Student: Here is the target, a peptidase S24/S26A/S26B/S26C domain-containing protein from Sphingomonas: MDDRQIIKAAWDAGRVTREQLAEALGVSVPSIGRLLREERQLKARERDAAFALIGVTKDIPEARRIPIIGLIAAGSWADAVQEPLGHTWTIKGGKNAFALRIDGDSMDRIALPGTSVVIDPDDRALLDGKQYAVMNELGEATFKTFRTDPARFEPASNNPRHKTITIGEDGFSIIGRAVEAVTDL

And here is the starting nanobody: QVQLQESGGGLVQAGGSLRLSCAASGSISSFLSMGWYRQAPGKEREFVATIFSGGSTSYADSVKGRFTISRDNAKNTVYLQMNSLKPEDTAVYYCAVFSLGPGFPRKGKDYWGQGTQVTVSS

The predicted pose of the binder on its target:
Amino acid sequence: MDDRQIIKAAWDAGRVTREQLAEALGVSVPSIGRLLREERQLKARERDAAFALIGVTKDIPEARRIPIIGLIAAGSWADAVQEPLGHTWTIKGGKNAFALRIDGDSMDRIALPGTSVVIDPDDRALLDGKQYAVMNELGEATFKTFRTDPARFEPASNNPRHKTITIGEDGFSIIGRAVEAVTDL
Amino acid sequence: QVQLQESGGGLVQAGGSLRLSCAASGSISSFLSMGWYRQAPGKEREFVATIFSGGSTSYADSVKGRFTISRDNAKNTVYLQMNSLKPEDTAVYYCAVFSLGPGFPRKGKDYWGQGTQVTVSS
């Protein structure tokens, strides 16, 4: 299916207006009219803007083979990276993505032990309700949910031994944002 | 290295308004949040308001509806508009910036101003 036909289908369904498309693509409304009649070509930047607006994931990102890094009782990140536990495939997490396997029950509300979690190390924003791999002052990696008021990383575990990390009171390092959980069967 | 310069404190009568400013100098390309805390004599420092790098805001219950936090990204400046001030708002107000340092894993860093006095008289 032509990308223009996908956009036209969204317009026909009332999911988007010509004015909204014009604003998103940075073009005139008549230009959208020509686009919807297939009387002009759709540029790649215009396609990306239109698909984001109407919620279409037409681009199929290539799956990448990423290492699974074990942070069990590891003393350092460098050592863990040299001997991955294995590899998995993902379309998520950006170009520097990797997977973490965090042994124990630090994320038992979200995933079973043995789950590999795909991490985006380049995601710089902290958003309320999102999950992150974080390291405490002792170098112990855990999986936390970021919360506001006050800014903190809450445990993702039913085990009360896991502590909240409060920004401004406790030391921490961020490994990255958790974007996917993969369970081997 | 981030340095914080607070301004706008002072003496004001109950019901009045003040606007606090906090200018951050240096590079903040990786900031997580900027906000305000306060400490009254004999009390622990308490959260007042914060604005996160994604633009969302959060407020302590005691100031909701009266205080508004905002940010000027071009100037790396955060503001606290304080309306309908009460004597219990009397405190030293601290600006705080929380950010991520360079390297990997990225270490959390906090920066604090020296504080500005707000005094609300009856």

How does it sit?

Tutor: Every structure and binding effect here is computed, not measured, and numbering runs sequentially along each chain. The binder's CDR1 puts Leu32 against target Leu126. In CDR2, Phe52 rests on target Phe146, Thr148 and Ala151, and Ser58 hydrogen-bonds to Asp149. In CDR3, Phe104 and Pro105 cover a hydrophobic patch including target Trp77 and Ile175, while Arg106 and Gly108 pair backbones with target Ile174 and Phe172.

Student: True or false: mutating binder Phe52 to Gln, Arg106 to Phe and Asp110 to Leu changes binding very little.

Tutor: False; predicted binding deteriorates. The mutant has no reliable pose, so its contacts are unknown. Losing Phe52's hydrophobic packing could contribute, but no mutation is isolated. The start remains our reference, the best design so far.

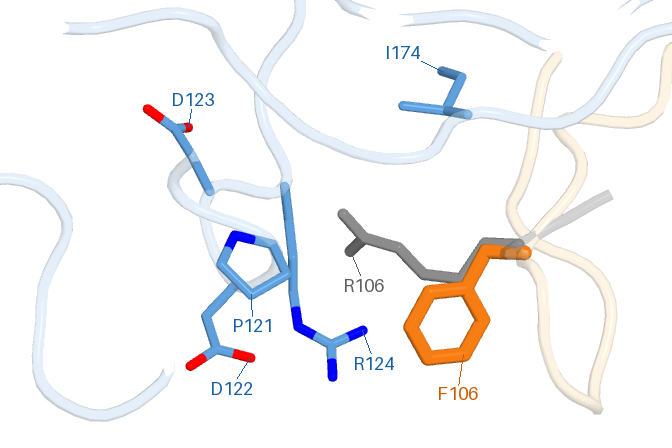
Arg106 to Phe overlaid on the earlier pose near target Asp122 and Arg124, with the old side chain gray, the new orange and target residues blue. Dashes in these pictures mark polar contacts in a single prediction; the text counts only contacts that most of the models share.

Student: Suppose we introduce Ser53 to Asn, Thr57 to Ile and Gly108 to Ala. What happens?

Tutor: Binding would likely improve greatly, and this becomes the reference. Ser53 had no steady contact, whereas Asn53's amide hydrogen-bonds to the target backbone at Arg124 and Leu126. Ala108 keeps the backbone bond to Phe172 and adds packing against it, while Ile57 only grazes the target. The pose also shifts, bringing Phe52 onto target Leu126 and Ile167, so credit belongs to the set.

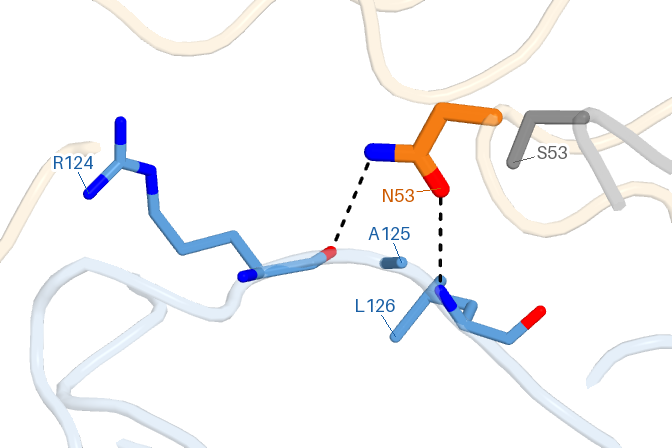
Ser53 to Asn, beside target Arg124, Ala125 and Leu126.

Student: True or false: binder Phe98 to Leu strengthens binding.

Tutor: True, predicted binding improves, and we keep it. This CDR3 residue trades contact with target Gly168 for packing on Phe172. The smaller, branched side chain may fit that aromatic ring better.

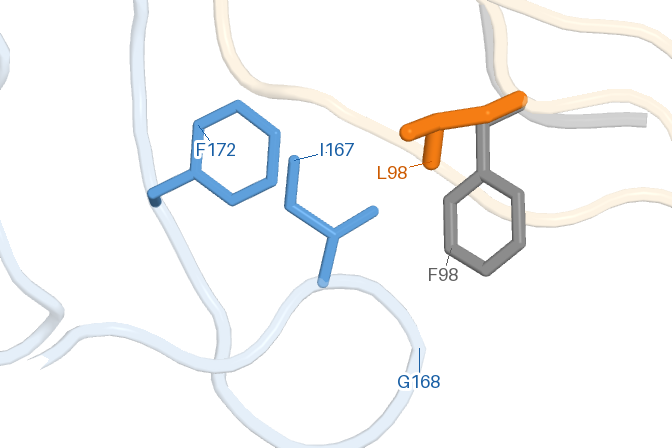
Binder Phe98 to Leu, with target Ile167, Gly168 and Phe172.

Student: Do Leu32 to Phe, Tyr59 to Ser and Phe104 to Leu together strengthen the hold?

Tutor: No, modelled binding gets much weaker. Phe32 reaches more target residues, Ser59 keeps the backbone bond to Asp149, and Leu104 touches the same patch. Pro105 slips off target Ile175, but the contacts hardly explain so large a drop.

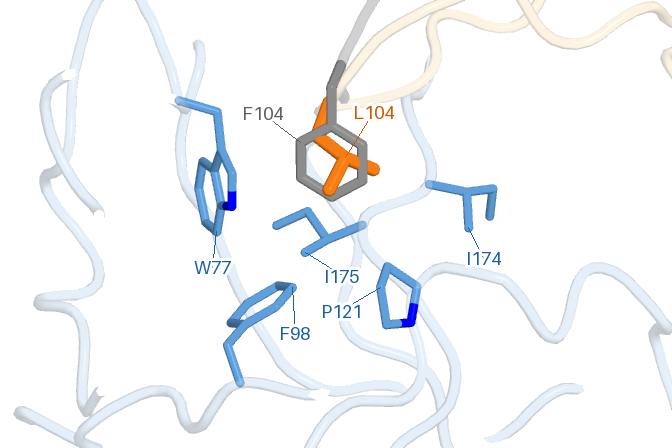
Phe104 to Leu, with target Trp77, Phe98, Pro121 and Ile175.

Student: True or false: Leu32 to Tyr, Asn53 to Tyr and Ser58 to Gly change binding very little.

Tutor: False; computed binding deteriorates sharply, with no dependable placement. Bulky rings may crowd the area around target Leu126, and glycine lacks the hydroxyl Ser58 offered Asp149.

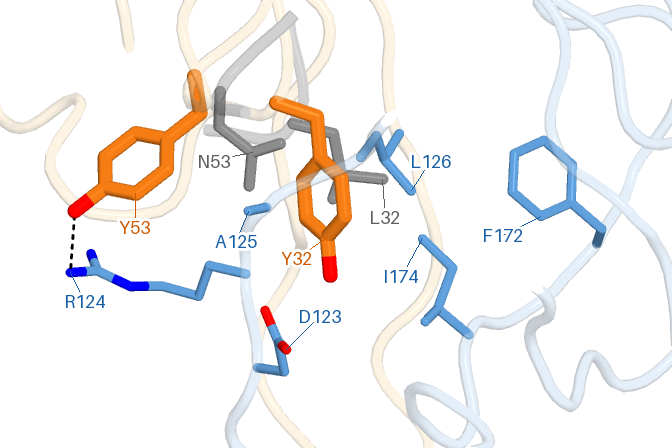
Leu32 to Tyr and Asn53 to Tyr, near target Arg124, Leu126 and Phe172.

Student: Suppose Lys107 became Tyr. What then?

Tutor: Probably little change, so the reference stays. Lys107 brushes target Phe172 and Ser173, and tyrosine packs on Phe172 with no clear predicted benefit.

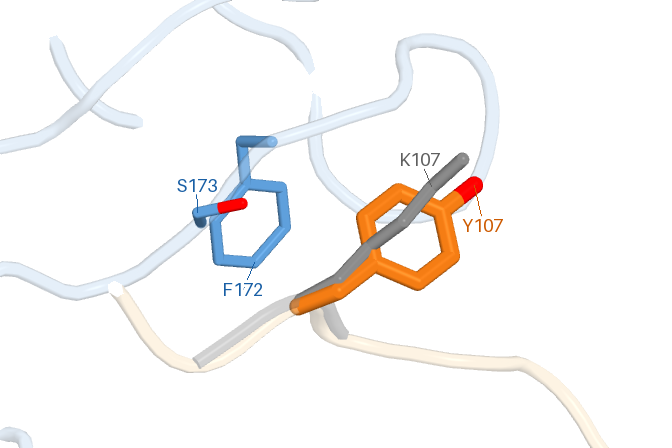
Lys107 to Tyr, beside target Phe172 and Ser173.

Student: True or false: Ser99 to Lys, Phe104 to Pro and Asp110 to Ser strengthen binding.

Tutor: True, predicted binding improves, and all three carry forward. Pro104 retains the hydrophobic contacts and gains a backbone hydrogen bond to target Trp77. Arg106 now forms a salt bridge with target Asp122 and bonds to Pro121's backbone. Proline may stiffen CDR3 in a useful shape, though positions 99 and 110, without steady contacts, could help indirectly.

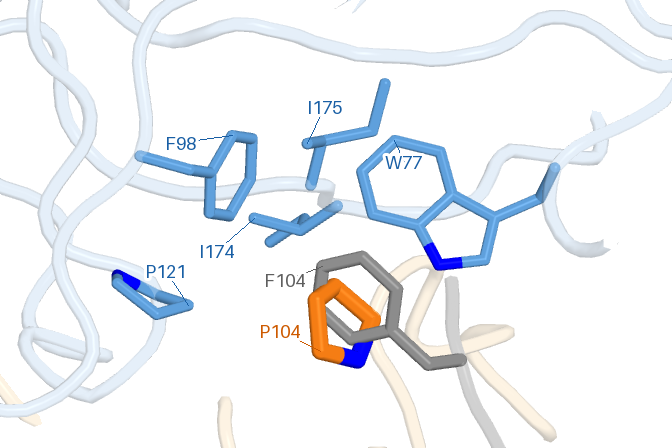
Phe104 to Pro, with target Trp77, Phe98, Pro121 and Ile175.

Student: Does Phe52 to Leu strengthen the hold?

Tutor: No, modelled binding gets weaker. Leucine still touches target Phe146 and Ala151 but loses Leu126 and Ile167, and CDR2 loses hydrogen bonds to Asp149. It seems too small to span this pocket.

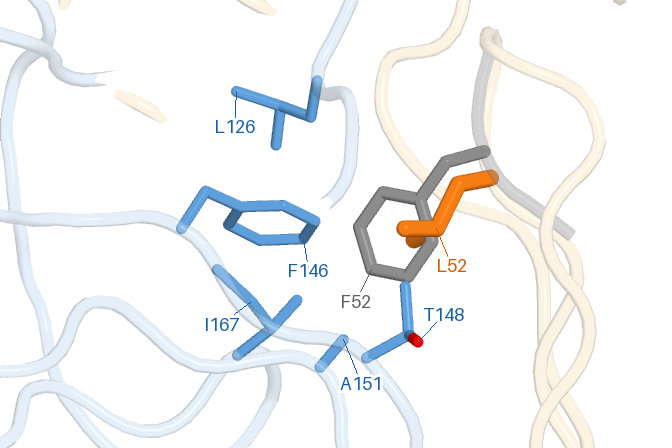
Phe52 to Leu, among target Leu126, Phe146, Ala151 and Ile167.

Student: True or false: Pro104 to Arg changes binding very little.

Tutor: False; predicted binding deteriorates. Arginine only skims target Trp77, abandoning the hydrophobic patch, and Arg106 loses its salt bridge. A long, charged side chain appears ill suited to this nonpolar surface.

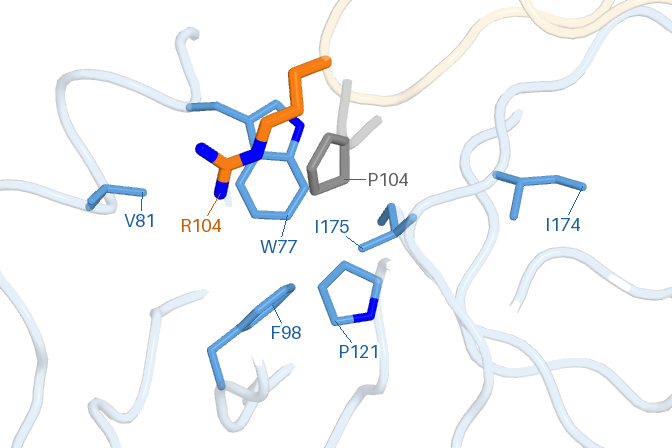
Pro104 to Arg, near target Trp77, Phe98, Pro121 and Ile175.

Student: Suppose we make Leu100 to Glu. What would happen?

Tutor: Probably little change, and leucine stays. It packs on target Arg124 and Ile174, whereas glutamate forms a salt bridge with Arg124. Meanwhile Pro104 loses its Trp77 bond and some packing, so gains and losses may cancel.

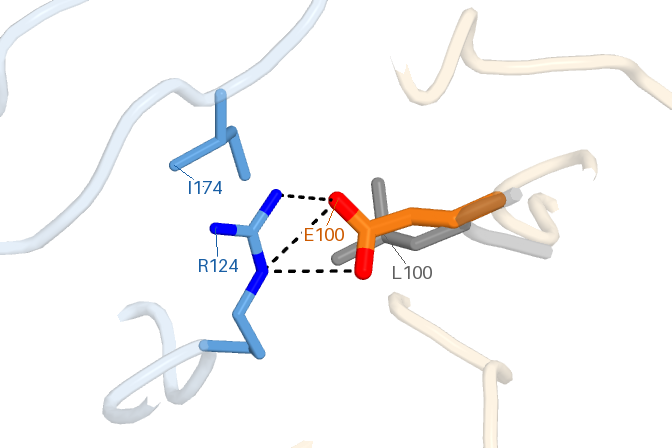
Leu100 to Glu, beside target Arg124 and Ile174.

Student: True or false: Ser30 to Tyr, Pro104 to Val and Pro105 to Asp strengthen binding.

Tutor: False; computed binding gets far weaker. Tyr30 in CDR1 gains packing on target Arg124, but positions 104 and 105 lose steady contact, and Arg106's salt bridge goes. Removing both prolines may loosen the loop, and aspartate is costly to bury against target Met135 and Ile175.

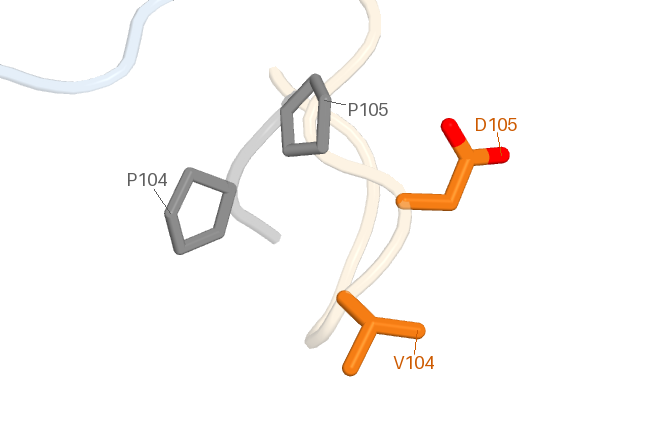
Pro104 to Val and Pro105 to Asp, with the old binder overlaid on the new pose and no target residue near enough to draw.

Student: Do Phe52 to Leu, Arg106 to Ser and Ala108 to Ser strengthen the hold?

Tutor: No, predicted binding is much weaker. Leu52 touches only target Phe146. Ser106 keeps the backbone pairing and bonds to Arg124, but cannot replace the salt bridge to Asp122. Ser108's added hydrogen bond to Phe172's backbone apparently cannot compensate.

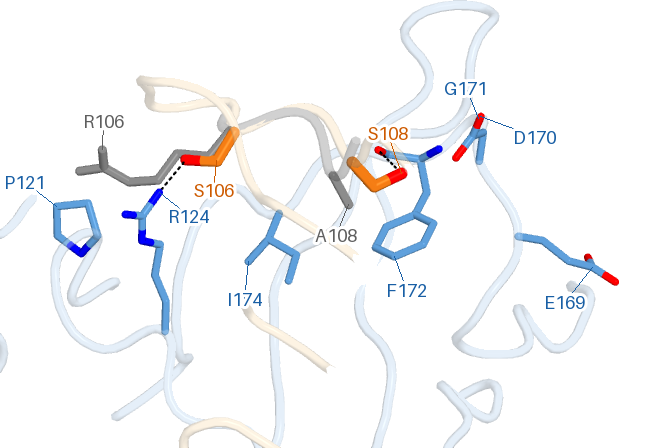
Arg106 to Ser and Ala108 to Ser, near target Arg124, Phe172 and Ile174.

Student: True or false: Phe52 to Trp, Ser56 to Ala and Leu100 to Phe change binding very little.

Tutor: False; modelled binding deteriorates greatly, and where the mutant sits is uncertain. Ser56 had only glancing contacts. Enlarging both Phe52 and Leu100 might crowd the interface, but that is conjecture.

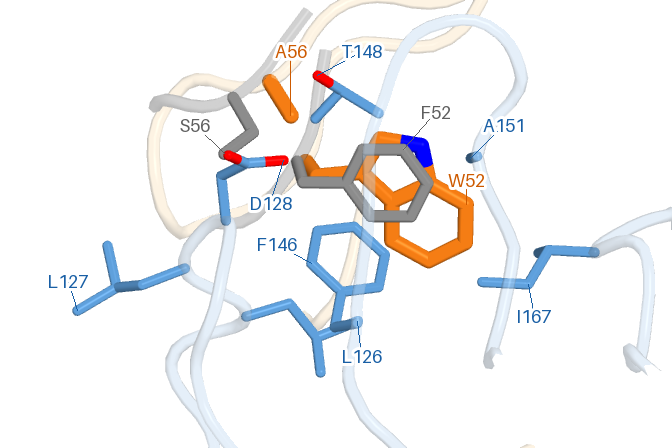
Phe52 to Trp and Ser56 to Ala, near target Leu126, Phe146 and Thr148.

Student: Suppose we combine Phe52 to Trp, Arg106 to Ser and Lys107 to Arg?

Tutor: Binding would probably weaken. Trp52 keeps phenylalanine's partners, so it can fit, but Ser58 loses its bonds to target Asp149. Ser106 again gives up the salt bridge, and Arg107 makes only faint contact. Either loss could matter.

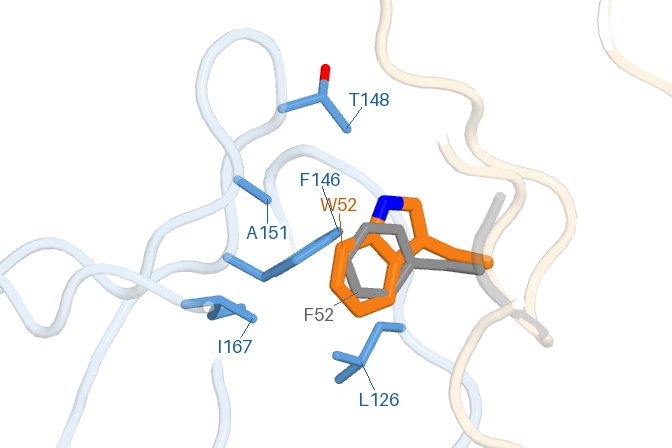
Phe52 to Trp, among target Leu126, Phe146, Ala151 and Ile167.

Student: True or false: Leu32 to Gln, Asn53 to Gln and Pro105 to Leu strengthen binding.

Tutor: False; predicted binding gets far weaker, with no trustworthy pose. Gln32 brings polarity to a hydrophobic contact, Gln53 may overreach asparagine's backbone partners, and Leu105 removes a loop constraint. Their shares cannot be separated.

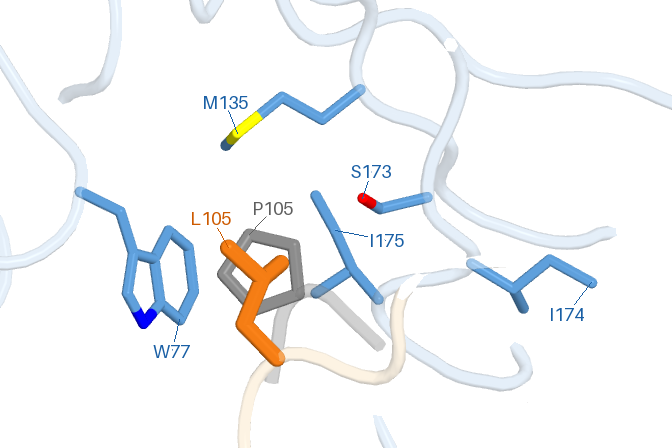
Pro105 to Leu, near target Trp77, Met135 and Ile175.

Student: Does Arg106 to Ile strengthen the hold?

Tutor: No, computed binding gets much weaker. Isoleucine still packs on target Arg124, but the Asp122 salt bridge and the bonds to the Pro121 and Ile174 backbones vanish. Leu100 and Pro104 lose packing too, suggesting that arginine anchors the loop.

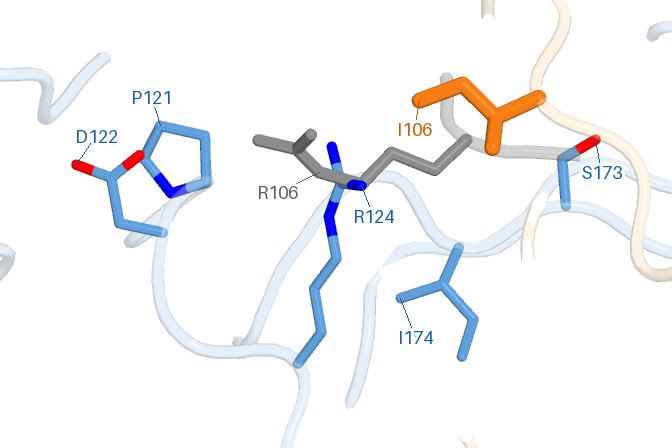
Arg106 to Ile, with target Pro121, Asp122, Arg124 and Ile174.

Student: Which design is best overall?

Tutor: The one carrying Ser53 to Asn, Thr57 to Ile, Phe98 to Leu, Ser99 to Lys, Phe104 to Pro, Gly108 to Ala and Asp110 to Ser. It has a confidently modelled interface and is predicted to bind far better than the start.

Its sequence is: QVQLQESGGGLVQAGGSLRLSCAASGSISSFLSMGWYRQAPGKEREFVATIFNGGSISYADSVKGRFTISRDNAKNTVYLQMNSLKPEDTAVYYCAVLKLGPGPPRKAKSYWGQGTQVTVSS

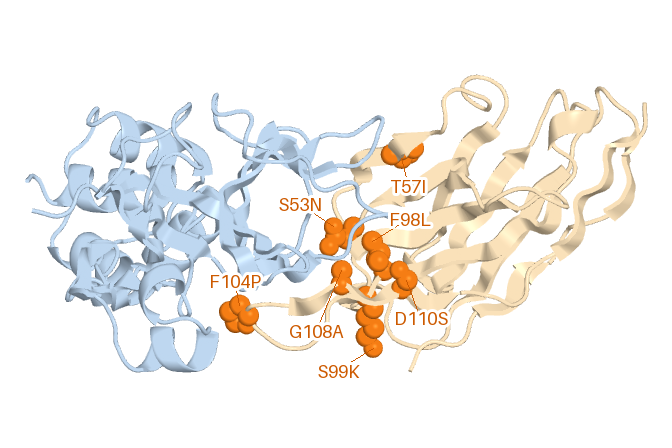
The final complex, target pale blue and binder pale orange, with side chains that differ from the start as orange spheres.

Student: So what does this target want from a binder?

Tutor: The predictions favor hydrophobic side chains of the right size: Phe52 spanning target Leu126, Phe146 and Ile167, and Leu98 against Phe172. They favor Arg106 reaching target Asp122 while its backbone pairs with Ile174. With less isolated evidence, they support Leu32 and Ala108 on target Phe172, prolines at 104 and 105 on the Trp77 patch, Asn53 bonding to the target backbone, and Ser58 bonding to Asp149.

Positions 100 and 107 tolerate some change. Avoid shrinking Phe52, replacing Arg106 or putting charge on the Trp77 patch, and do not assume that an extra contact means stronger predicted binding.